A site that mixes greasy side chains, exposed backbone and charged groups poses a chemical problem: a binder must cover the nonpolar surface while finding partners for the polar atoms it takes out of water. Here that site lies on a bacterial ferrous iron transport protein A. All structures and outcomes below are computed, so every effect on binding is a prediction, not a measurement.

The target: MSRYRYFPLISAPPERKLRIVEVLGGHGLRKRLFDLGFHKGDEIILDARGLLRGPILVRSVSSDTVVAIGRGIAQKIMVEIISDEE

The starting minibinder, 91 residues long: SEEIKEIYKKIFKKELEELEKELKELEKNPDLNKILKVIRKIEFIEGFVARYLVPTYQGVPDDGSVKRMTKSDLIEHALKIIKALKKALSQ

Folding the sequences together gives this model.
Amino acid sequence: MSRYRYFPLISAPPERKLRIVEVLGGHGLRKRLFDLGFHKGDEIILDARGLLRGPILVRSVSSDTVVAIGRGIAQKIMVEIISDEE
Amino acid sequence: SEEIKEIYKKIFKKELEELEKELKELEKNPDLNKILKVIRKIEFIEGFVARYLVPTYQGVPDDGSVKRMTKSDLIEHALKIIKALKKALSQ
């Protein structure tokens, strides 16, 4: 059921709470995201969508850390919207 | 029409000048929520410009990386976009 709602971060609506479901890149990408405090299961908010060619600006729900994510990488980060009361 | 587009270009040039002033003040007393609010206003203008005023506008491309952004980094990012928008609106 929830798998039908997985989508790449680059397609996520702004200002919605998201959960990282999967990172499709290799070990290097997963390591970089882990070191920044972003890993599978983490809750994030997309602060700025970068409508054209700009980076995606996201932050962790648990911290005030803002991360800029290149659009090519954002296609490899699968998320789901944390809907309802969660 | 071309007349209406020129009116919007002037309005957004003025609004971008005001946003630039706000970012300069935020350099002195940074506030993350205020910085992000300004960035979102700039992105609205960017979308309007790209869609209705300057279809050749390409924006400021990302560098393909993942990196932590300080408040100063965010302000610098916003100022780069303002510079690009001002250039596009002057054509």

The binder meets the target with its second and third helices and the loop and short strand between them. Edits are always to the binder, and each design is compared with the baseline, the best design so far.

The first design puts arginine in place of Ile39, which rests against target Leu57, and threonine in place of loop residue Asp62, which hydrogen-bonds to the backbone of target Arg53 and Arg71 and touches Pro55 and Gly70. The modelled interface deteriorates sharply. Arg39 still reaches Leu57, but Thr62 keeps only Pro55. Both the lost hydrogen bonds and a charge beside a leucine could be costly.

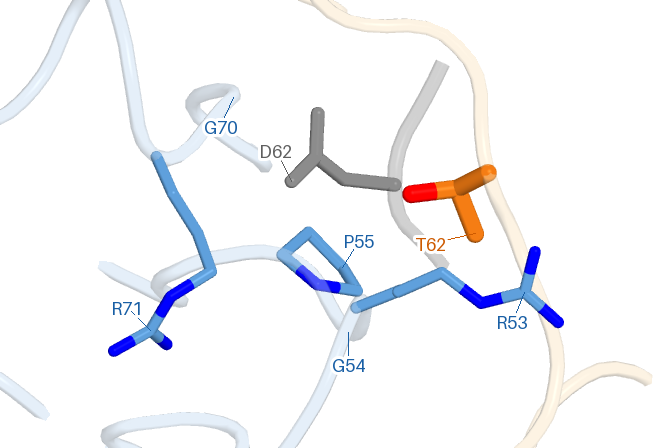
Threonine in place of Asp62 near target Arg53, Pro55 and Arg71, with the old side chain gray, the new one orange and target residues blue. These views use one predicted model apiece and draw its polar contacts as dashes; only those that persist from model to model count as bonds in the text.

Next comes leucine in place of Glu43, a helix residue hydrogen-bonded to the backbone of target Arg49 and Gly50, with arginine in place of Gln58, which grazes target Leu52 and Arg53. The modelled interface improves, and this becomes the baseline. Leu43 lies against target Ala48, Arg49 and Gly50, while the backbone of Arg58 bonds to Arg53. Covering this patch with leucine may be cheaper than stripping water from a carboxylate, though either edit could supply the gain.

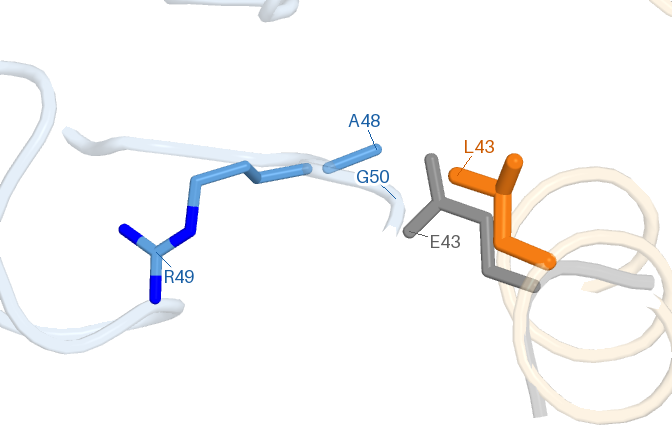
Leucine in place of Glu43, with target Ala48, Arg49 and Gly50.

Methionine in place of Leu32, which touches target Asp64 and Val66, is paired with lysine in place of Arg68, a strand residue beside target Thr65. The modelled interface is essentially unchanged, so the baseline stays. Met32 keeps Val66, Lys68 keeps Thr65, and binder Asn33 gains a hydrogen bond to target Arg59. Both edits preserve the side chain's character.

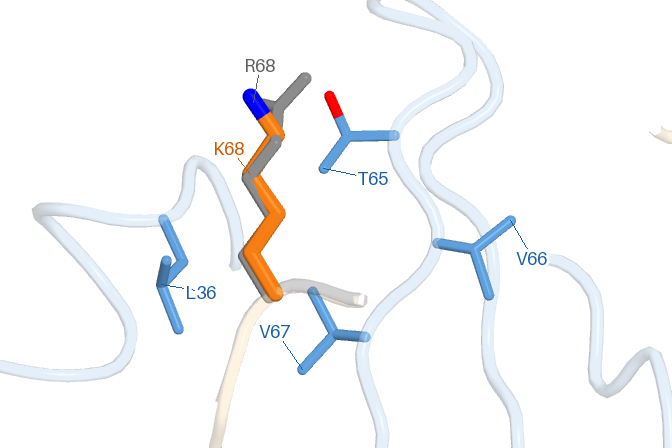
Lysine in place of Arg68, with target Leu36, Thr65, Val66 and Val67.

Another design has aspartate in place of Glu46, which leans on target Leu52, and glutamine in place of Arg58, whose backbone bonds to target Arg53. The modelled interface holds level, and neither edit is kept. Gln58 makes the same bond, which needs no particular side chain. Binder residues 46, 50 and 57 all stop covering Leu52, suggesting that this contact is dispensable here.

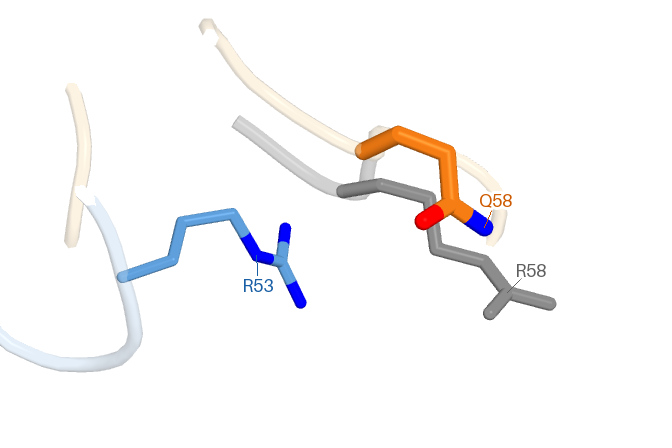
Glutamine in place of Arg58, with target Arg53.

Isoleucine in place of Val38, which has no lasting target contact, accompanies lysine in place of Arg68, next to target Thr65. Again the modelled interface shows no real change, and the baseline stands. Ile38 also stays clear of the target, and Lys68 touches Thr65 as arginine does.

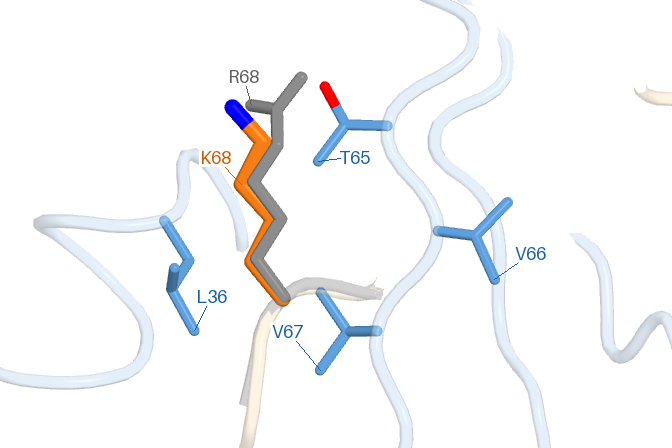
Lysine in place of Arg68, near target Thr65 and Val66.

Now serine goes in place of Asp62, with its bonds to target Arg53 and Arg71, and phenylalanine in place of Met69, which pairs backbones with target Val66 and touches Ala68. The modelled interface deteriorates. Phe69 keeps the pairing and reaches target Leu57, but Ser62 only brushes target Gly54 and Pro55. The loosened loop is the likelier cause.

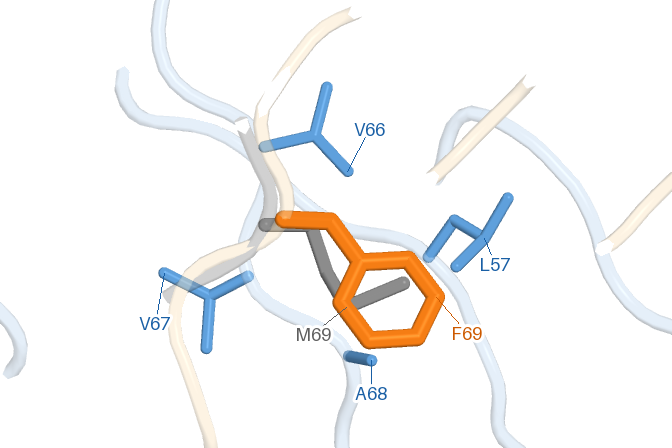
Phenylalanine in place of Met69, with target Leu57, Val66, Val67 and Ala68.

The following design takes arginine in place of Leu32, beside target Asp64 and Val66, and lysine in place of Arg58, backbone-bonded to target Arg53. Here the modelled interface improves, and both edits enter the baseline. Binder Arg32 forms a salt bridge with Asp64 and a hydrogen bond to its backbone while still touching Val66. Lys58 keeps the existing bond, so the new charge pair probably explains the gain, despite the like charge of target Arg59 nearby.

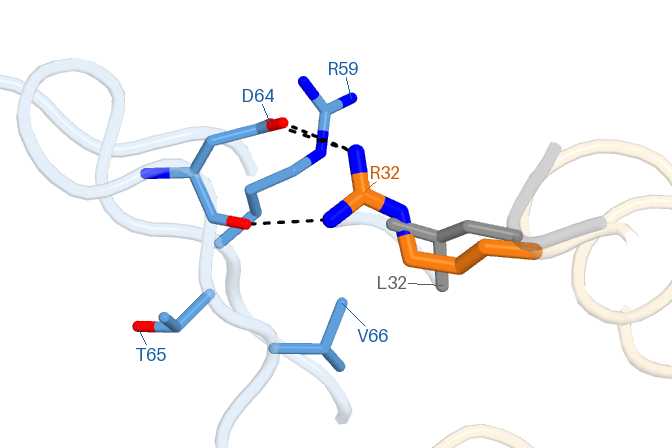
Arginine in place of Leu32, with target Arg59, Asp64, Thr65 and Val66.

With valine in place of Ile39, against target Leu57, comes asparagine in place of Glu46, against target Leu52. A large deterioration of the modelled interface follows. The shorter Val39 hardly reaches Leu57, the cover over Leu52 is lost, and so is a bond from the backbone of binder Gly59 to target Arg53. Since Asp46 gives up Leu52 harmlessly, suspicion falls on the valine or on the lost negative charge.

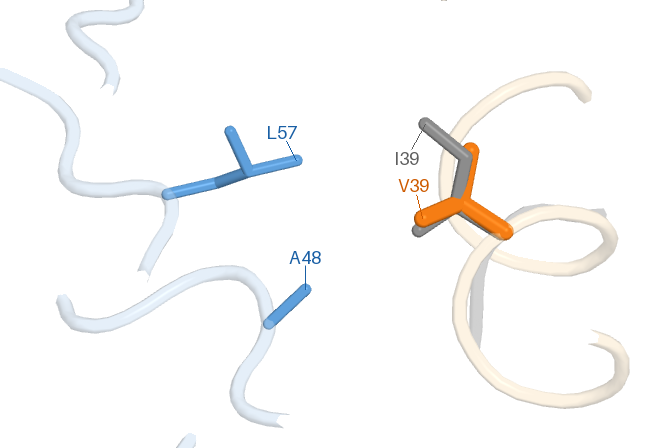
Valine in place of Ile39, with target Ala48 and Leu57.

Leucine in place of Glu46, the neighbor of target Leu52, is combined with methionine in place of Lys58, backbone-bonded to target Arg53. The modelled interface deteriorates severely. No reliable binding arrangement emerges, so contacts cannot explain the result. Both edits trade a charge for a greasy group.

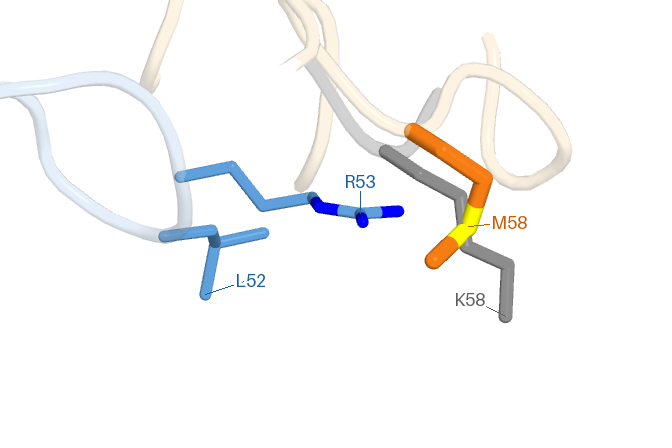
Methionine in place of Lys58, with target Leu52 and Arg53.

Around the binder's strand, arginine goes in place of Lys67, which pairs backbones with target Ala68, and valine in place of Met69, which pairs with target Val66 and touches Val67 and Ala68. The modelled interface is about the same, and the baseline is retained. Val69 loses Ala68, but both backbone pairings survive and seem to matter more than that contact.

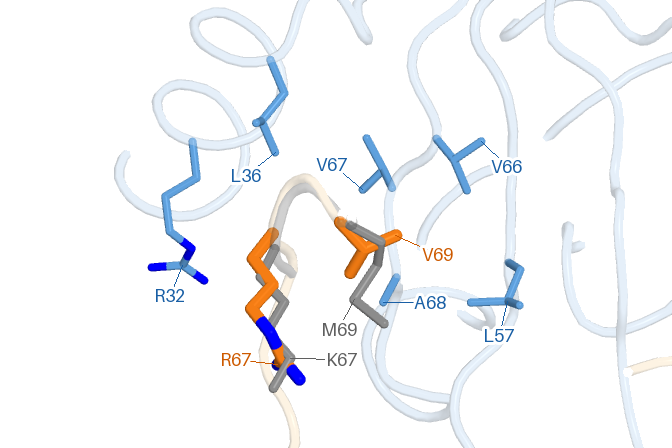
Valine in place of Met69 and arginine in place of Lys67, with target Val66, Val67 and Ala68.

In the loop, leucine in place of Asp62, bonded to target Arg53 and Arg71, joins isoleucine in place of Ser65, which pairs backbones with target Gly70. The modelled interface deteriorates greatly. Ile65 keeps its bond and gains target Ile73, but Leu62 retains only Pro55, and binder Gly59 and Pro61 let go of Arg53. Leucine matches aspartate's branched shape but cannot accept a side-chain hydrogen bond, which may unsettle the loop.

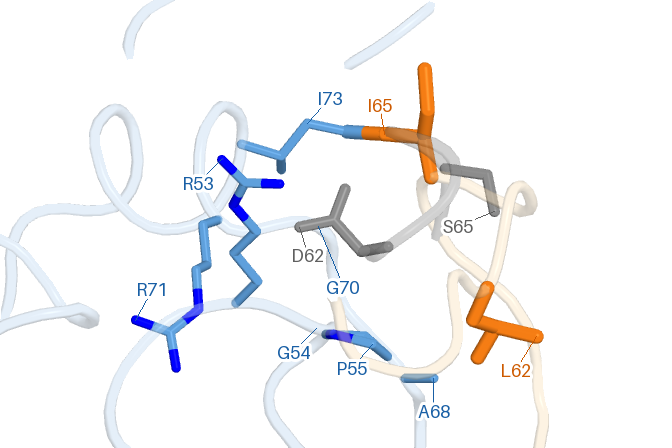
Leucine in place of Asp62 and isoleucine in place of Ser65, with target Arg53, Pro55, Gly70, Arg71 and Ile73.

Methionine in place of Arg40, which forms a salt bridge with target Glu15 and bonds to the backbone of Asp47, comes with glutamine in place of Ser65, paired with target Gly70. In this design the modelled interface deteriorates markedly. Gln65 keeps its pairing, whereas Met40 only skims target Asp47 and Ala48. Methionine has length but no charge or hydrogen-bond donor to offer, a plausible cause, although loop contacts with target Arg53 also fade.

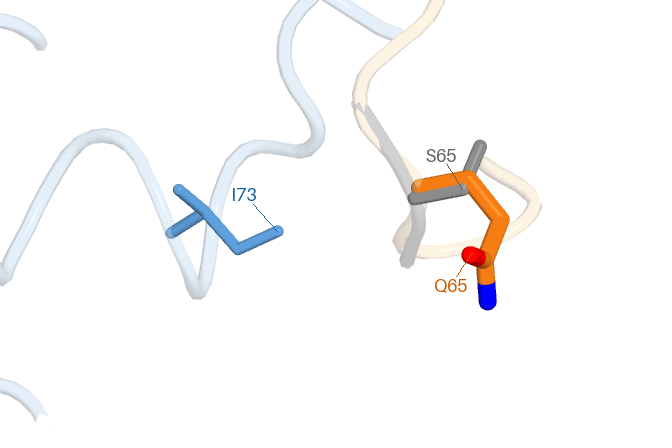
Glutamine in place of Ser65, with target Ile73.

Along the second helix, phenylalanine goes in place of Leu36, which touches target Asp47, and glutamine in place of Arg40, the partner of target Glu15. The result is a steep deterioration of the modelled interface. Phe36 adds target Leu57 and Val66, and Gln40 hydrogen-bonds to Glu15 and Asp47. Yet the salt bridge is gone, as are the bonds from binder Gly59 and Asp62 to target Arg53. The ring may shift the binder, so added contact need not mean better fit.

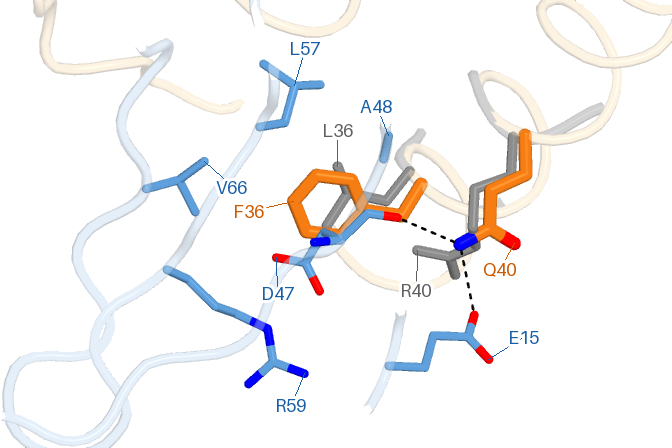
Phenylalanine in place of Leu36 and glutamine in place of Arg40, with target Glu15, Asp47, Leu57 and Val66.

Serine in place of Glu46, beside target Leu52, is tried with phenylalanine in place of Pro61, which lies against target Arg53. The modelled interface deteriorates by a wide margin. Ser46 leaves Leu52, and Phe61 leaves Arg53, only grazing target Gly54 and Pro55. Losing proline's rigidity or the negative charge at 46 could each contribute.

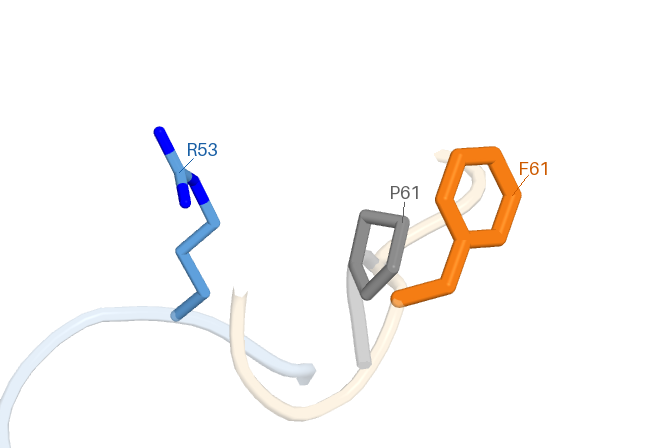
Phenylalanine in place of Pro61, with target Arg53.

The next design has asparagine in place of Asp62, bonded to target Arg53 and Arg71, and lysine in place of Arg68, now in only faint contact around target Thr65. The modelled interface deteriorates drastically, leaving no dependable placement of the binder. Because Lys68 is tolerated in earlier designs, asparagine is the likely cause. It is nearly the same size as aspartate, which suggests that the charge itself matters.

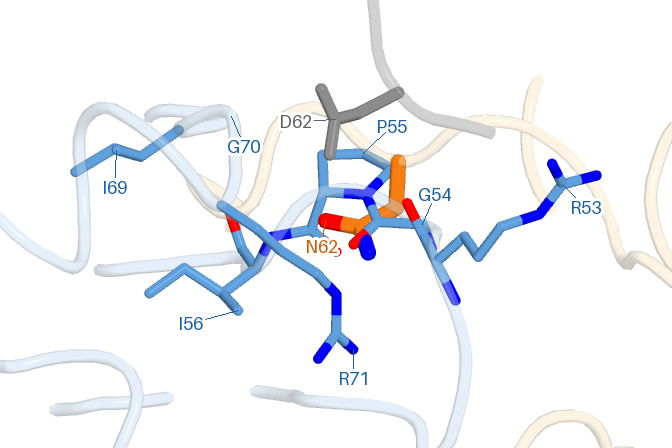
Asparagine in place of Asp62, laid onto the baseline's pose, with target Arg53, Pro55, Gly70 and Arg71.

Isoleucine in place of Leu43, which covers target Ala48, Arg49 and Gly50, goes with alanine in place of Pro61, against target Arg53. The modelled interface deteriorates. Ala61 still touches Arg53, though binder Gly59 loses its bond there, and Ile43 makes only slight contact with its patch. Branching closer to the backbone may deny isoleucine the reach of leucine.

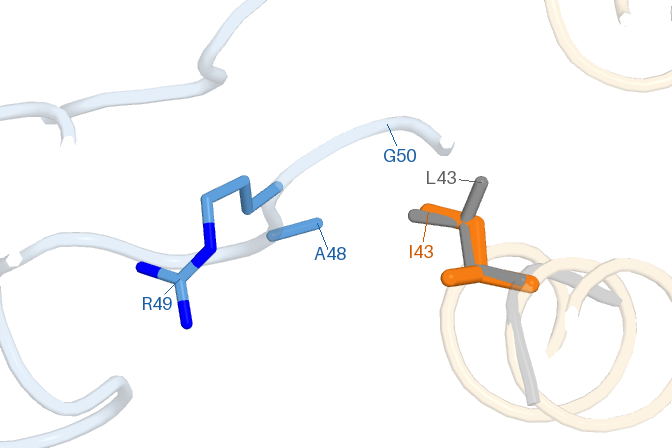
Isoleucine in place of Leu43, with target Ala48, Arg49 and Gly50.

Glutamate in place of Gly59, whose backbone bonds to target Arg53, is paired with tryptophan in place of Arg68, which skims target Leu36 and Thr65 through Val67. The modelled interface deteriorates heavily. With no trustworthy complex to inspect, the cause is open: the loop may need glycine's freedom to turn, or tryptophan may be too bulky.

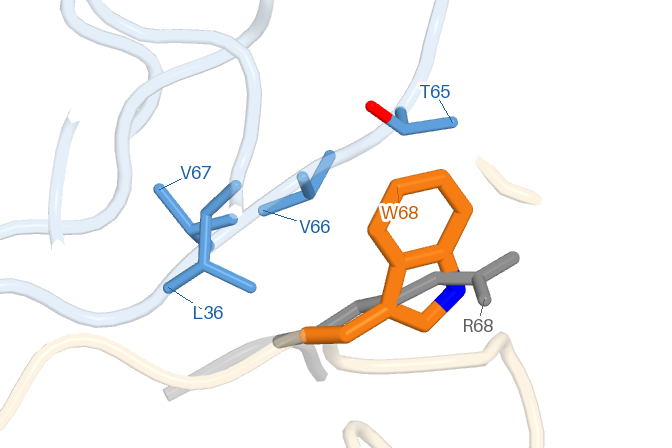
Tryptophan in place of Arg68, with target Leu36, Thr65, Val66 and Val67.

Valine appears again in place of Ile39, against target Leu57, this time with glutamate in place of Lys67, backbone-paired to target Ala68. The modelled interface suffers a major deterioration, and the binder's position becomes uncertain. Both designs with Val39 fare badly, but the charge reversal at 67 could share the blame.

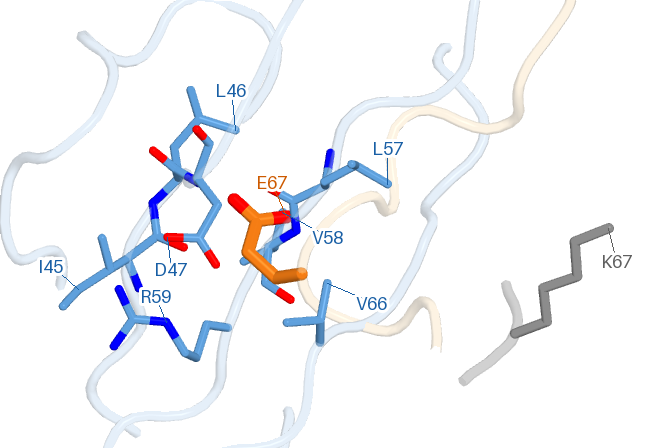
Glutamate in place of Lys67, laid onto the baseline's pose, with target Asp47, Leu57, Arg59 and Val66.

Leucine in place of Arg32, salt-bridged to target Asp64, comes with serine in place of Arg40, salt-bridged to target Glu15. The modelled interface deteriorates. Leu32 still touches target Asp64 and Val66, and Ser40 just brushes target Asp47 and Ala48. Both charge pairs vanish, probably explaining the loss, though their shares cannot be separated.

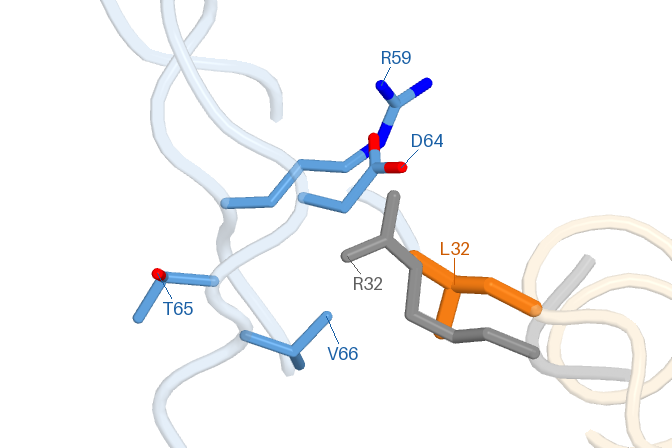
Leucine in place of Arg32, with target Arg59, Asp64, Thr65 and Val66.

The best design overall carries arginine in place of Leu32, leucine in place of Glu43 and lysine in place of Gln58. Its modelled interface is confidently predicted and much improved over the start.

Its sequence: SEEIKEIYKKIFKKELEELEKELKELEKNPDRNKILKVIRKILFIEGFVARYLVPTYKGVPDDGSVKRMTKSDLIEHALKIIKALKKALSQ

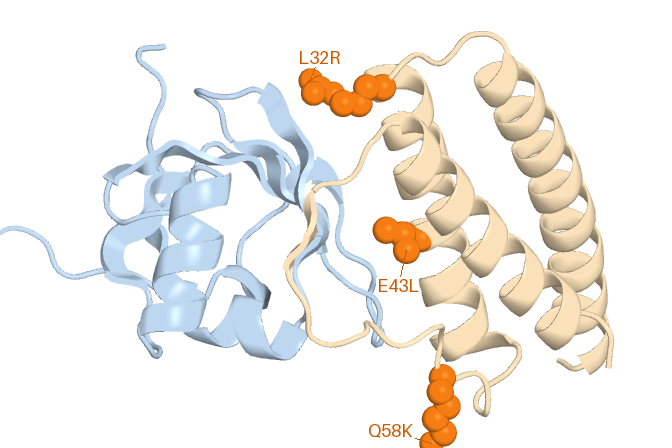
The final complex, with the target pale blue, the binder pale orange and side chains that differ from the start as orange spheres.

Against this target, the predictions favor a helix with nonpolar side chains flanked by positive charges: Ile39 on target Leu57, Leu43 over target Ala48 to Gly50, and arginines at 32 and 40 facing target Asp64 and Glu15. In the loop they favor Asp62 most consistently, along with Gly59 and Pro61, all meeting target Arg53. The binder's backbone at 65, 67 and 69 pairs with the target, while its Val66, never edited, sits among target Leu33, Leu36, Ile69 and Ile73. Positions 38, 58, 68 and 69 tolerate some substitutions, and 46 accepts either acid.

The predictions argue against removing the charge at 40, 46 or 62, shortening or charging Ile39, putting an acid at 59 or 67, and adding aromatic bulk at 36, 61 or 68. Since every edit comes paired with another, these warnings remain inferences, firmest where several designs agree.